The target is a DUF3347 domain-containing protein from Flavobacteriales.

Target sequence: MKKYIITAVFSLFSMISISAQSKSNAQVSKLYQNYITIKAALASDDADKASKAATEFIKTASTIDYKVVSEGNLTILKKDATAISEARNINSQRENFFNLSDNMIALTKQFKLSDKPVFVQYCPMADGSWLSSEKQIVNPYYGSKMLSCGSVKSEIK

Starting nanobody, numbered sequentially along its chain: QVQLVESGGGLVQAGGSLRLSCAASGRTSRISVTGWYRQAPGKQRELVAAITSGGTLYYGDFVKGRFTISRGNAKNTVYLQMNSLSVEDTAVYYCAAVPIRYPGGGSSARSLKLYWGQGTQVTVSS

Backbone model:
């Protein structure tokens, strides 16, 4: 008779996990798409496009409800994107992209960024990670210098 | 500054082996990662292998256990042992190095500066 109490505790734990993996929030998914646009601009060696994409990221982050993403997380993400938006050259933008990518990867621990798979990719020469919607390696840190430097480290479904 | 010189390339029959060397000179104590990259005609440069100053190893997916990266006893030479070579391994092989990032140097703790060697040709005949 007392054995089913343990089972109920495990069931509650399972329900929490299922709820955390349901659907992505539209504001968070838009933020992720803004991140992907920054990544693509850096991979194509396009500083102007990277700056514009970072401005859109900041705009999206400023609209996100505090019930969805904490003020602390949004403040850090906006700081990272501002460093990219205000930089005048691709090298400075790429160096600041490390912080944005690290904090976006950390966000995957709490939020579903897309209804489609998201990949964590890594380049050992940069010692840097990023998120991608595609398995193909398009390196944002080196761009055309080493466009295919990296591998998929993990998949977030 | 760091200068990198590759050697050990050449012509080899399919199934054969080659050992590439990358000799570093200059401020070699300032290297955090050394890697091997290759570029075949009409293709993009791709990672073959990398070794950190701490000894951590990375390999490209196509390597599939055939290649081994290692550091020589003198610590300024990095080797790529290539076994079970096939025609698809034909390429120019480049050594690359990343300097140690300055941990107290402000906001740019991660530097993307690269040093490249001149490359060495590897040709695998069928």
């Amino acid at each position: 008779m007392k054995k089913y109490i343990i089972t109920a505790v495990f069931s509650l734990f399972s329900m929490i996990s299922i709820s955390a993996q349901s659907k992505s929030n539209a504001q968070v998914s838009k933020l992720y798409q803004n991140y992907i646009t920054i990544k693509a601009a850096l991979a194509s060696d396009d500083a102007d496009k990277a700056s514009k994409a970072a401005t859109e990221f900041i705009k999206t982050a400023s609209t996100i409800d505090y019930k969805v993403v904490s003020e602390g997380n949004l403040t850090i993400l906006k700081k990272d994107a501002t460093a990219i938006s205000e930089a005048r050259n691709i090298n400075s933008q790429r160096e600041n992209f490390f912080n944005l990518s690290d904090n976006m990867i950390a966000l995957t621990k709490q939020f579903k960024l897309s209804d489609k798979p998201v990949f964590v990719q890594y380049c050992p020469m940069a010692d840097g990670s990023w998120l991608s919607s595609e398995k193909q390696i398009v390196n944002p840190y080196y761009g055309s210098k080493m466009l295919s430097c990296g591998s998929v480290k993990s998949e977030i479904k | 500054q760091v200068q990198l010189v590759e050697s050990g390339g050449g012509l080899v029959q399919a199934g054969g082996s080659l050992r590439l060397s990358c000799a570093a000179s200059g401020r070699t104590s300032r290297i955090s990662v050394t890697g091997w990259y290759r570029q075949a005609p009409g293709k993009q440069r791709e990672l073959v292998a990398a070794i950190t100053s701490g000894g951590t190893l990375y390999y490209g997916d196509f390597v599939k256990g055939r290649f081994t990266i290692s550091r020589g006893n003198a610590k300024n030479t990095v080797y790529l042992q290539m076994n079970s070579l096939s025609v698809e391994d034909t390429a120019v092989y480049y050594c690359a190095a990343v300097p140690i990032r300055y941990p107290g140097g402000g906001s740019s703790a991660r530097s993307l500066k690269l040093y490249w060697g001149q490359g060495t040709q590897v040709t695998v005949s069928s």

All structures and binding outcomes described here are computed predictions, and none has been measured.

The first mutant, Leu112→Gln, is predicted to bind less strongly than the starting nanobody, which serves as the reference until a mutant improves on it. Leu112, in CDR3, rests against the target's Arg94, Phe98, Ala126, Tyr141 and Tyr142. The mutant cannot be placed reliably, so its contacts are unknown, but a polar amide is probably a poor partner for this largely aromatic patch.

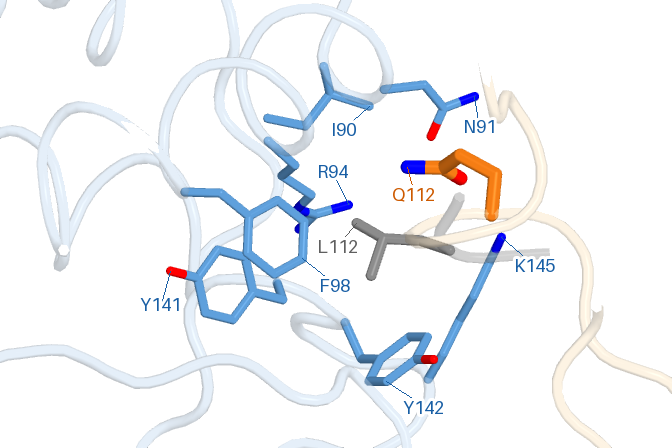
Leu112→Gln laid onto the reference pose, with the old side chain gray, the new one orange and target residues, including Phe98, Tyr141 and Tyr142, blue. Each close-up shows one of several predicted models, with close polar atoms joined by dashes; the description keeps to bonds found in a majority of the models.

Gly35→Gln/Arg101→Leu is a change that greatly reduces predicted affinity. In the reference, Gly35 of CDR1 just grazes target Met125, and Arg101 of CDR3 has no lasting contact with the target. No dependable pose emerges for the mutant. There may be little room for a side chain at position 35, but the effects of the two replacements cannot be separated.

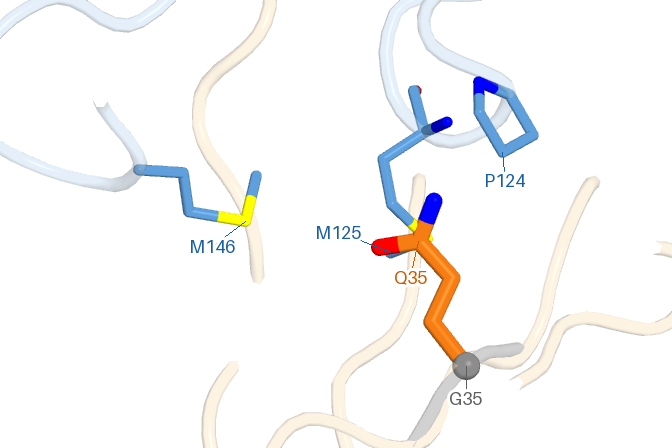
Gly35→Gln laid onto the reference pose, beside target Pro124, Met125 and Met146.

With Leu114→Phe, the nanobody's modelled hold on the target loosens. This CDR3 leucine lies against target Tyr142 and Met146, and where the phenylalanine would sit is uncertain. Both side chains are hydrophobic, so the larger, flatter shape of the ring is the likely problem.

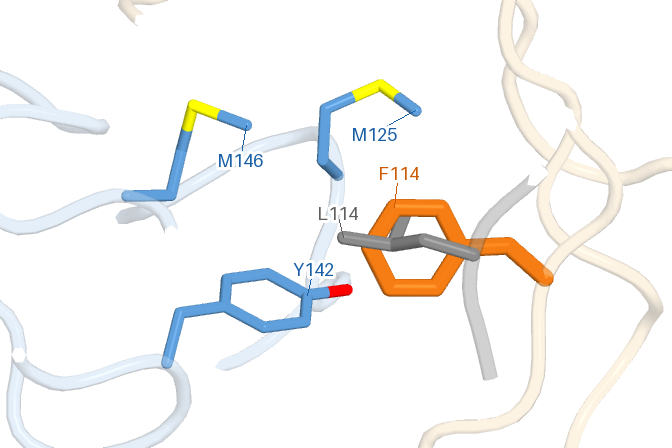
Leu114→Phe with target Met125, Tyr142 and Met146.

Set against the reference, Arg110→Leu is predicted to be worse. Arg110 in CDR3 leans on target Phe98 and forms a salt bridge with target Asp102. The mutant's placement is unresolved, but leucine can offer only nonpolar contact, so the loss of the charged group plausibly explains the result.

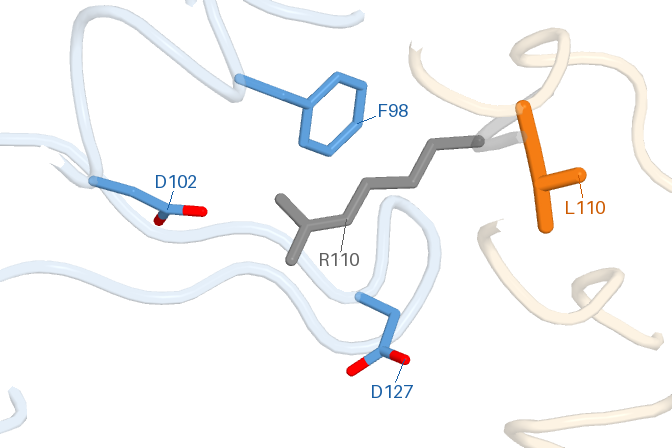
Arg110→Leu with target Phe98, Asp102 and Asp127.

With Ala50→Ser/Leu112→Ser applied, binding is expected to weaken. Ala50 in CDR2 touches target Pro124, while Leu112 covers the aromatic patch. Each serine puts a hydroxyl where the contact was nonpolar, and Ser112 also gives up bulk. Either could be costly, and there is no trustworthy pose to inspect.

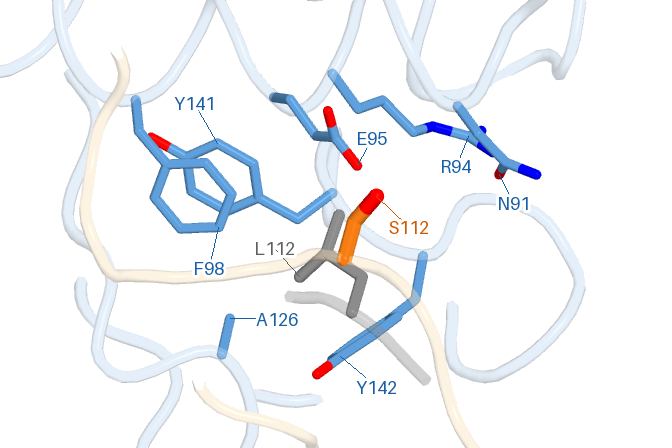
Leu112→Ser with target residues including Arg94, Phe98, Tyr141 and Tyr142.

The Leu112→Phe mutant is computed to bind less strongly than the reference. An aromatic ring might seem a natural partner for target Phe98, Tyr141 and Tyr142, yet leucine's contacts give way to a poorly defined complex. Together with the glutamine result, this suggests that the site selects for shape as well as hydrophobicity.

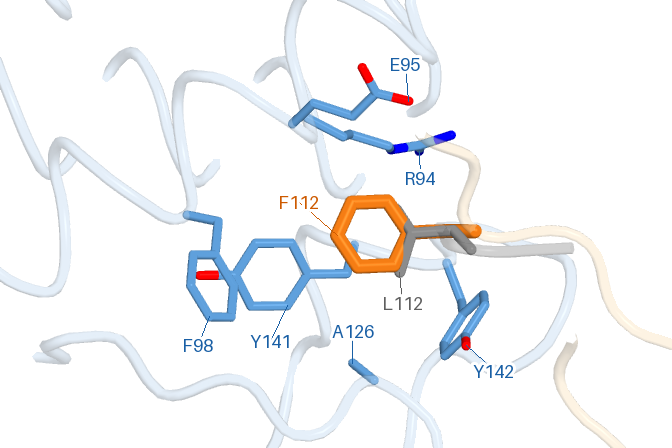
Leu112→Phe with target residues including Phe98, Ala126, Tyr141 and Tyr142.

Ser32→Arg/Ala109→Gly raises predicted affinity, and this mutant becomes the reference. Ser32 in CDR1 has no stable partner, whereas the longer arginine donates hydrogen bonds to the backbone of target Pro124 and Met125. Position 109 in CDR3 makes no steady contact before or after, though glycine may let the loop bend more freely.

Elsewhere, the nanobody's Ser108 comes to rest on target Phe98, while its Leu47 and Ala50 leave target Pro124. The arginine offers the most visible explanation, but the gain belongs to the pair, and both replacements are carried forward.

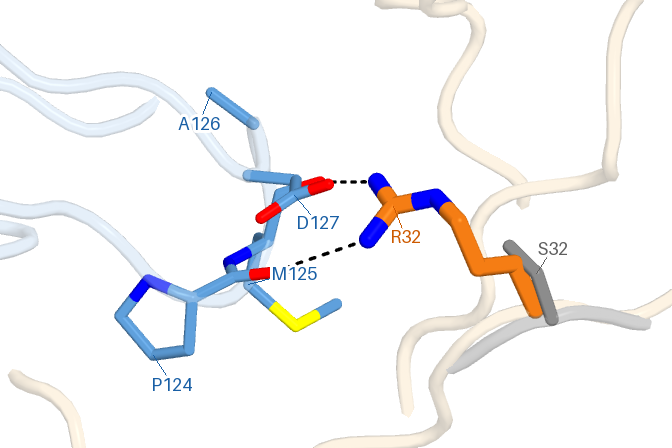
Ser32→Arg with target Pro124, Met125, Ala126 and Asp127.

With Ser107→Lys, the predicted hold on the target is about the same. This CDR3 serine hydrogen-bonds to target Asn96 and Asn99, and lysine forms a salt bridge with target Glu95 instead. The new interaction seems only to repay what is lost, so the reference keeps its serine.

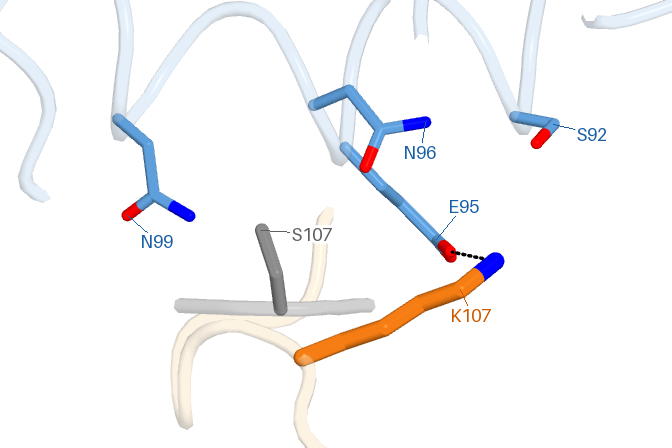
Ser107→Lys with target Ser92, Glu95, Asn96 and Asn99.

Compared with the reference, Arg32→Ser/Arg110→Lys comes out worse in the prediction. Ser32 loses the arginine's hydrogen bonds and only brushes target Asp127. Lys110 still lies on target Phe98, but lacks the salt bridge to target Asp102 and the packing and backbone hydrogen bond that Arg110 makes at Asp127.

The pose also shifts: the nanobody's Val33 moves from target Met125 to Pro124 and Asp127, and its Leu114 leaves target Met146. A positive charge alone apparently does not reproduce the contacts of Arg110, although the reversion at position 32 may share the blame.

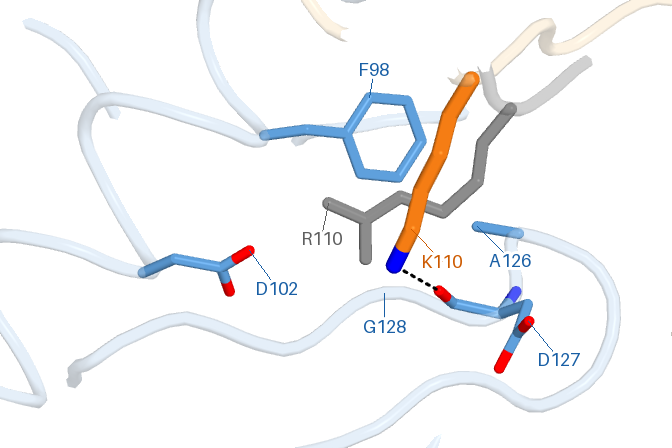
Arg110→Lys with target residues including Phe98, Asp102 and Asp127.

Once Leu112→Asp is applied, binding is expected to fall sharply. No reliable pose remains to compare with leucine's fit against the aromatic patch. Aspartate removes hydrophobic surface and brings a charge that is costly to shield from water, which may explain why the penalty is so large.

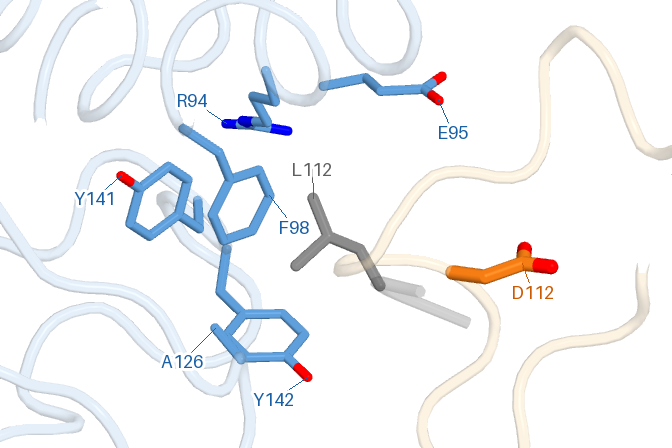
Leu112→Asp with target residues including Glu95, Phe98, Tyr141 and Tyr142.

The Gly106→Asn mutant is predicted to bind about as strongly as the reference and is not kept. Either residue at this CDR3 position only skims target Glu95. The neighbouring Ser107 loses its hydrogen bond to target Asn96, which suggests that this bond contributes little.

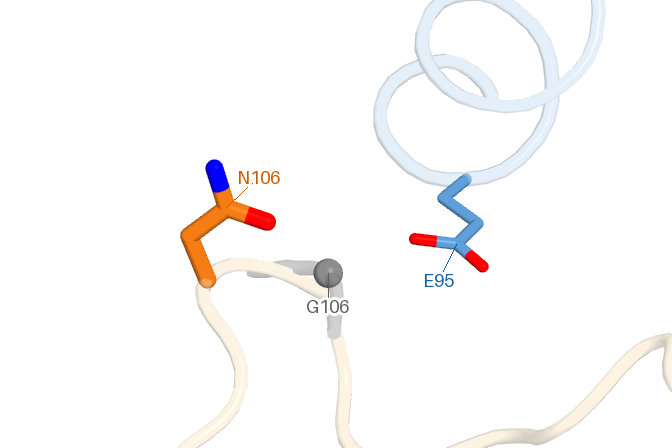
Gly106→Asn with target Glu95.

In the modelled complex, Arg110→Tyr is a strongly affinity-reducing replacement. Tyrosine preserves the contact with target Phe98 but loses those with Asp102 and Asp127. The effects spread through the nanobody: Arg32 loses its bond to target Pro124 and Ser108 leaves target Phe98, although Leu47 and Ala50 return to Pro124. Covering the aromatic ring seems insufficient when the nearby acidic residues go unpaired.

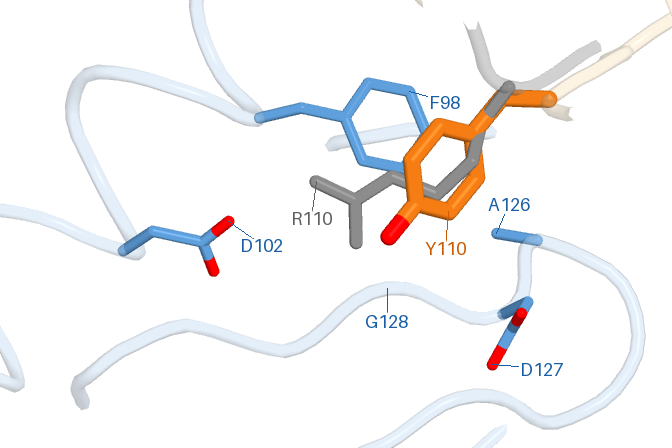
Arg110→Tyr with target residues including Phe98, Asp102 and Asp127.

With Val33→Ala/Gly35→Pro, the computed hold loosens greatly. Both new CDR1 residues contact target Met125, which valine already did and glycine hardly did. However, the nanobody shifts. Its framework Tyr37 loses target Met125 and Met146, and its CDR2 Tyr58 loses target Tyr122.

New contacts, including a salt bridge from Arg32 to target Asp127, do not compensate. Proline may distort the backbone, or the smaller alanine may support the interface less well, and this mutant cannot distinguish the two.

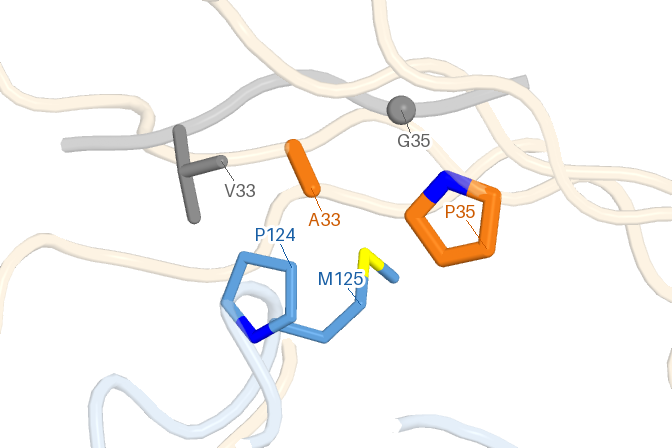
Val33→Ala/Gly35→Pro with target Pro124 and Met125.

Against the reference, Arg110→Asn is predicted to be far worse. The short, neutral side chain gives up target Phe98, Asp102 and Asp127, and scarcely reaches Glu95. The nanobody's Arg101 now meets target Phe98 and its Ser111 bonds to target Glu95, but Arg32, Ser107 and Ser108 each lose contacts. Position 110 appears to need arginine's combination of reach, charge and hydrogen bonding.

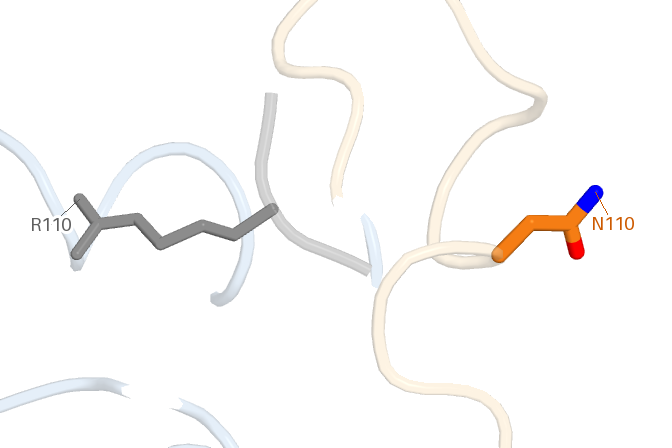
Arg110→Asn, with the reference nanobody laid onto the new pose and no target residue near enough to draw.

With Arg32→Val/Ala97→Trp in place, binding is expected to be much reduced. Valine's side chain cannot make the arginine's hydrogen bonds to the target backbone, and it finds no other steady contact. Tryptophan at CDR3 position 97 only grazes target Met125, as alanine does, and the nanobody's Arg110 stops packing against target Asp127. Lost bonds and poorly accommodated bulk are both plausible causes.

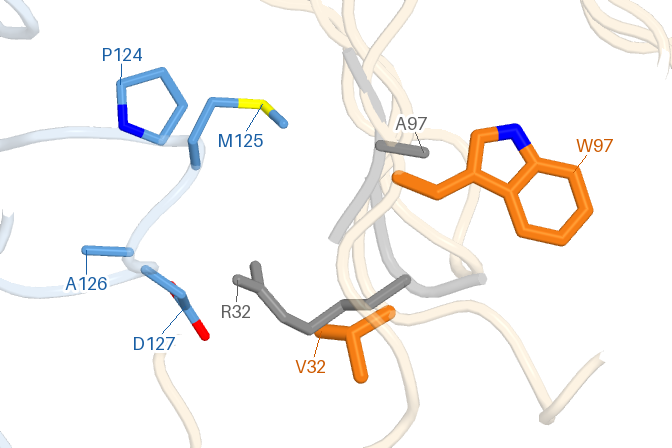
Arg32→Val/Ala97→Trp with target Pro124, Met125, Ala126 and Asp127.

The Pro99→Glu mutant is predicted to bind more strongly than the reference and takes its place. Neither residue at this CDR3 position touches the target steadily, so direct contacts do not explain the gain. Removing proline's backbone constraint may let the loop settle differently.

In keeping with that idea, the nanobody's Ile100 now meets target Ala126, its Tyr102 hydrogen-bonds to target Asp127, and its Ser108 backbone bonds to target Asn99. The improvement comes even though Arg32 loses its bonds to the target backbone and Ser107 its bond to target Asn96.

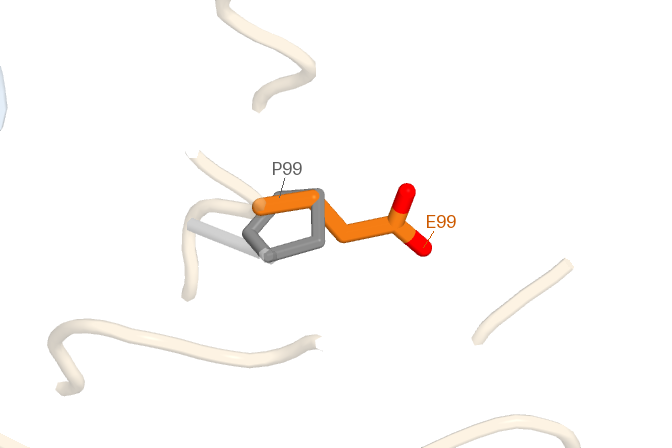
Pro99→Glu, with no target residue close enough to be shown.

Ser108→Arg is roughly neutral for predicted affinity and is not carried forward. In this CDR3 position, serine's side chain hydrogen-bonds to target Asn99 and Asp102. Arginine exchanges those bonds for packing and a salt bridge with Asp102, while the backbone bond to Asn99 persists. As at position 107, trading hydrogen bonds for a charge pair seems to bring no net benefit.

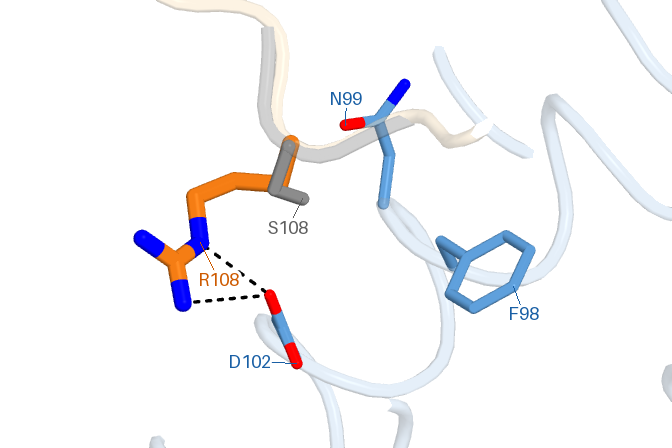
Ser108→Arg with target Phe98, Asn99 and Asp102.

With Val33→Lys/Arg110→Asn, the modelled hold becomes far looser. In the reference, Val33 sits on target Pro124 and Met125. Arg110 lies on target Phe98, bonds to the backbone of Ala126 and Asp127, and now makes its salt bridge with Asp127. The mutant has no well-defined pose. Lysine probably suits the valine's nonpolar site poorly, but Arg110→Asn alone was already very damaging in the previous reference, so lysine's share is unknown.

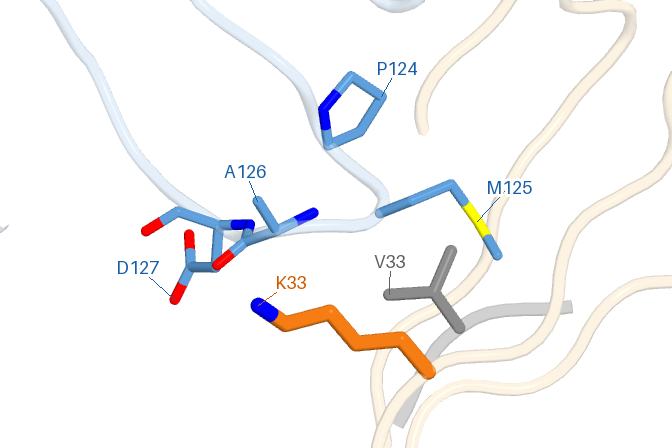
Val33→Lys with target Pro124, Met125, Ala126 and Asp127.

The best design overall carries Ser32→Arg/Pro99→Glu/Ala109→Gly. It is predicted to bind far better than the starting nanobody, and its interface is modelled with moderate confidence.

Final sequence: QVQLVESGGGLVQAGGSLRLSCAASGRTSRIRVTGWYRQAPGKQRELVAAITSGGTLYYGDFVKGRFTISRGNAKNTVYLQMNSLSVEDTAVYYCAAVEIRYPGGGSSGRSLKLYWGQGTQVTVSS

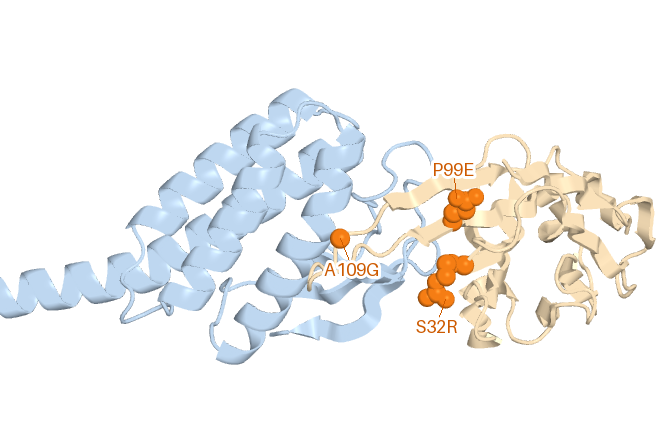
The whole final complex, with the target pale blue, the nanobody pale orange and the side chains that differ from the start as orange spheres.

For this target, the predictions favor a binder that covers the loops bearing Pro124, Met125, Tyr142 and Met146 with hydrophobic and aromatic side chains. The nanobody supplies Val33, Tyr37, Leu47, Tyr58, Val98, Leu112, Leu114 and Trp116. Leucine is preferred to phenylalanine at positions 112 and 114, and to the polar and acidic residues tried at 112. At position 110 the predictions favor arginine, which can lie on target Phe98 while pairing with a nearby aspartate. Around it, the nanobody's Tyr102, Ser107, Ser108 and Ser111 provide hydrogen bonds to the target's Glu95, Asn99, Asp102 and Asp127.

The predictions disfavor replacing Arg110, Leu112 or Leu114, as well as the paired replacements involving Val33, Gly35 or Arg32, and they give no reward for new salt bridges from positions 107 or 108. They favor keeping the central contacts intact and changing positions that start without a steady partner: arginine at 32 together with glycine at 109, and glutamate in place of proline at 99.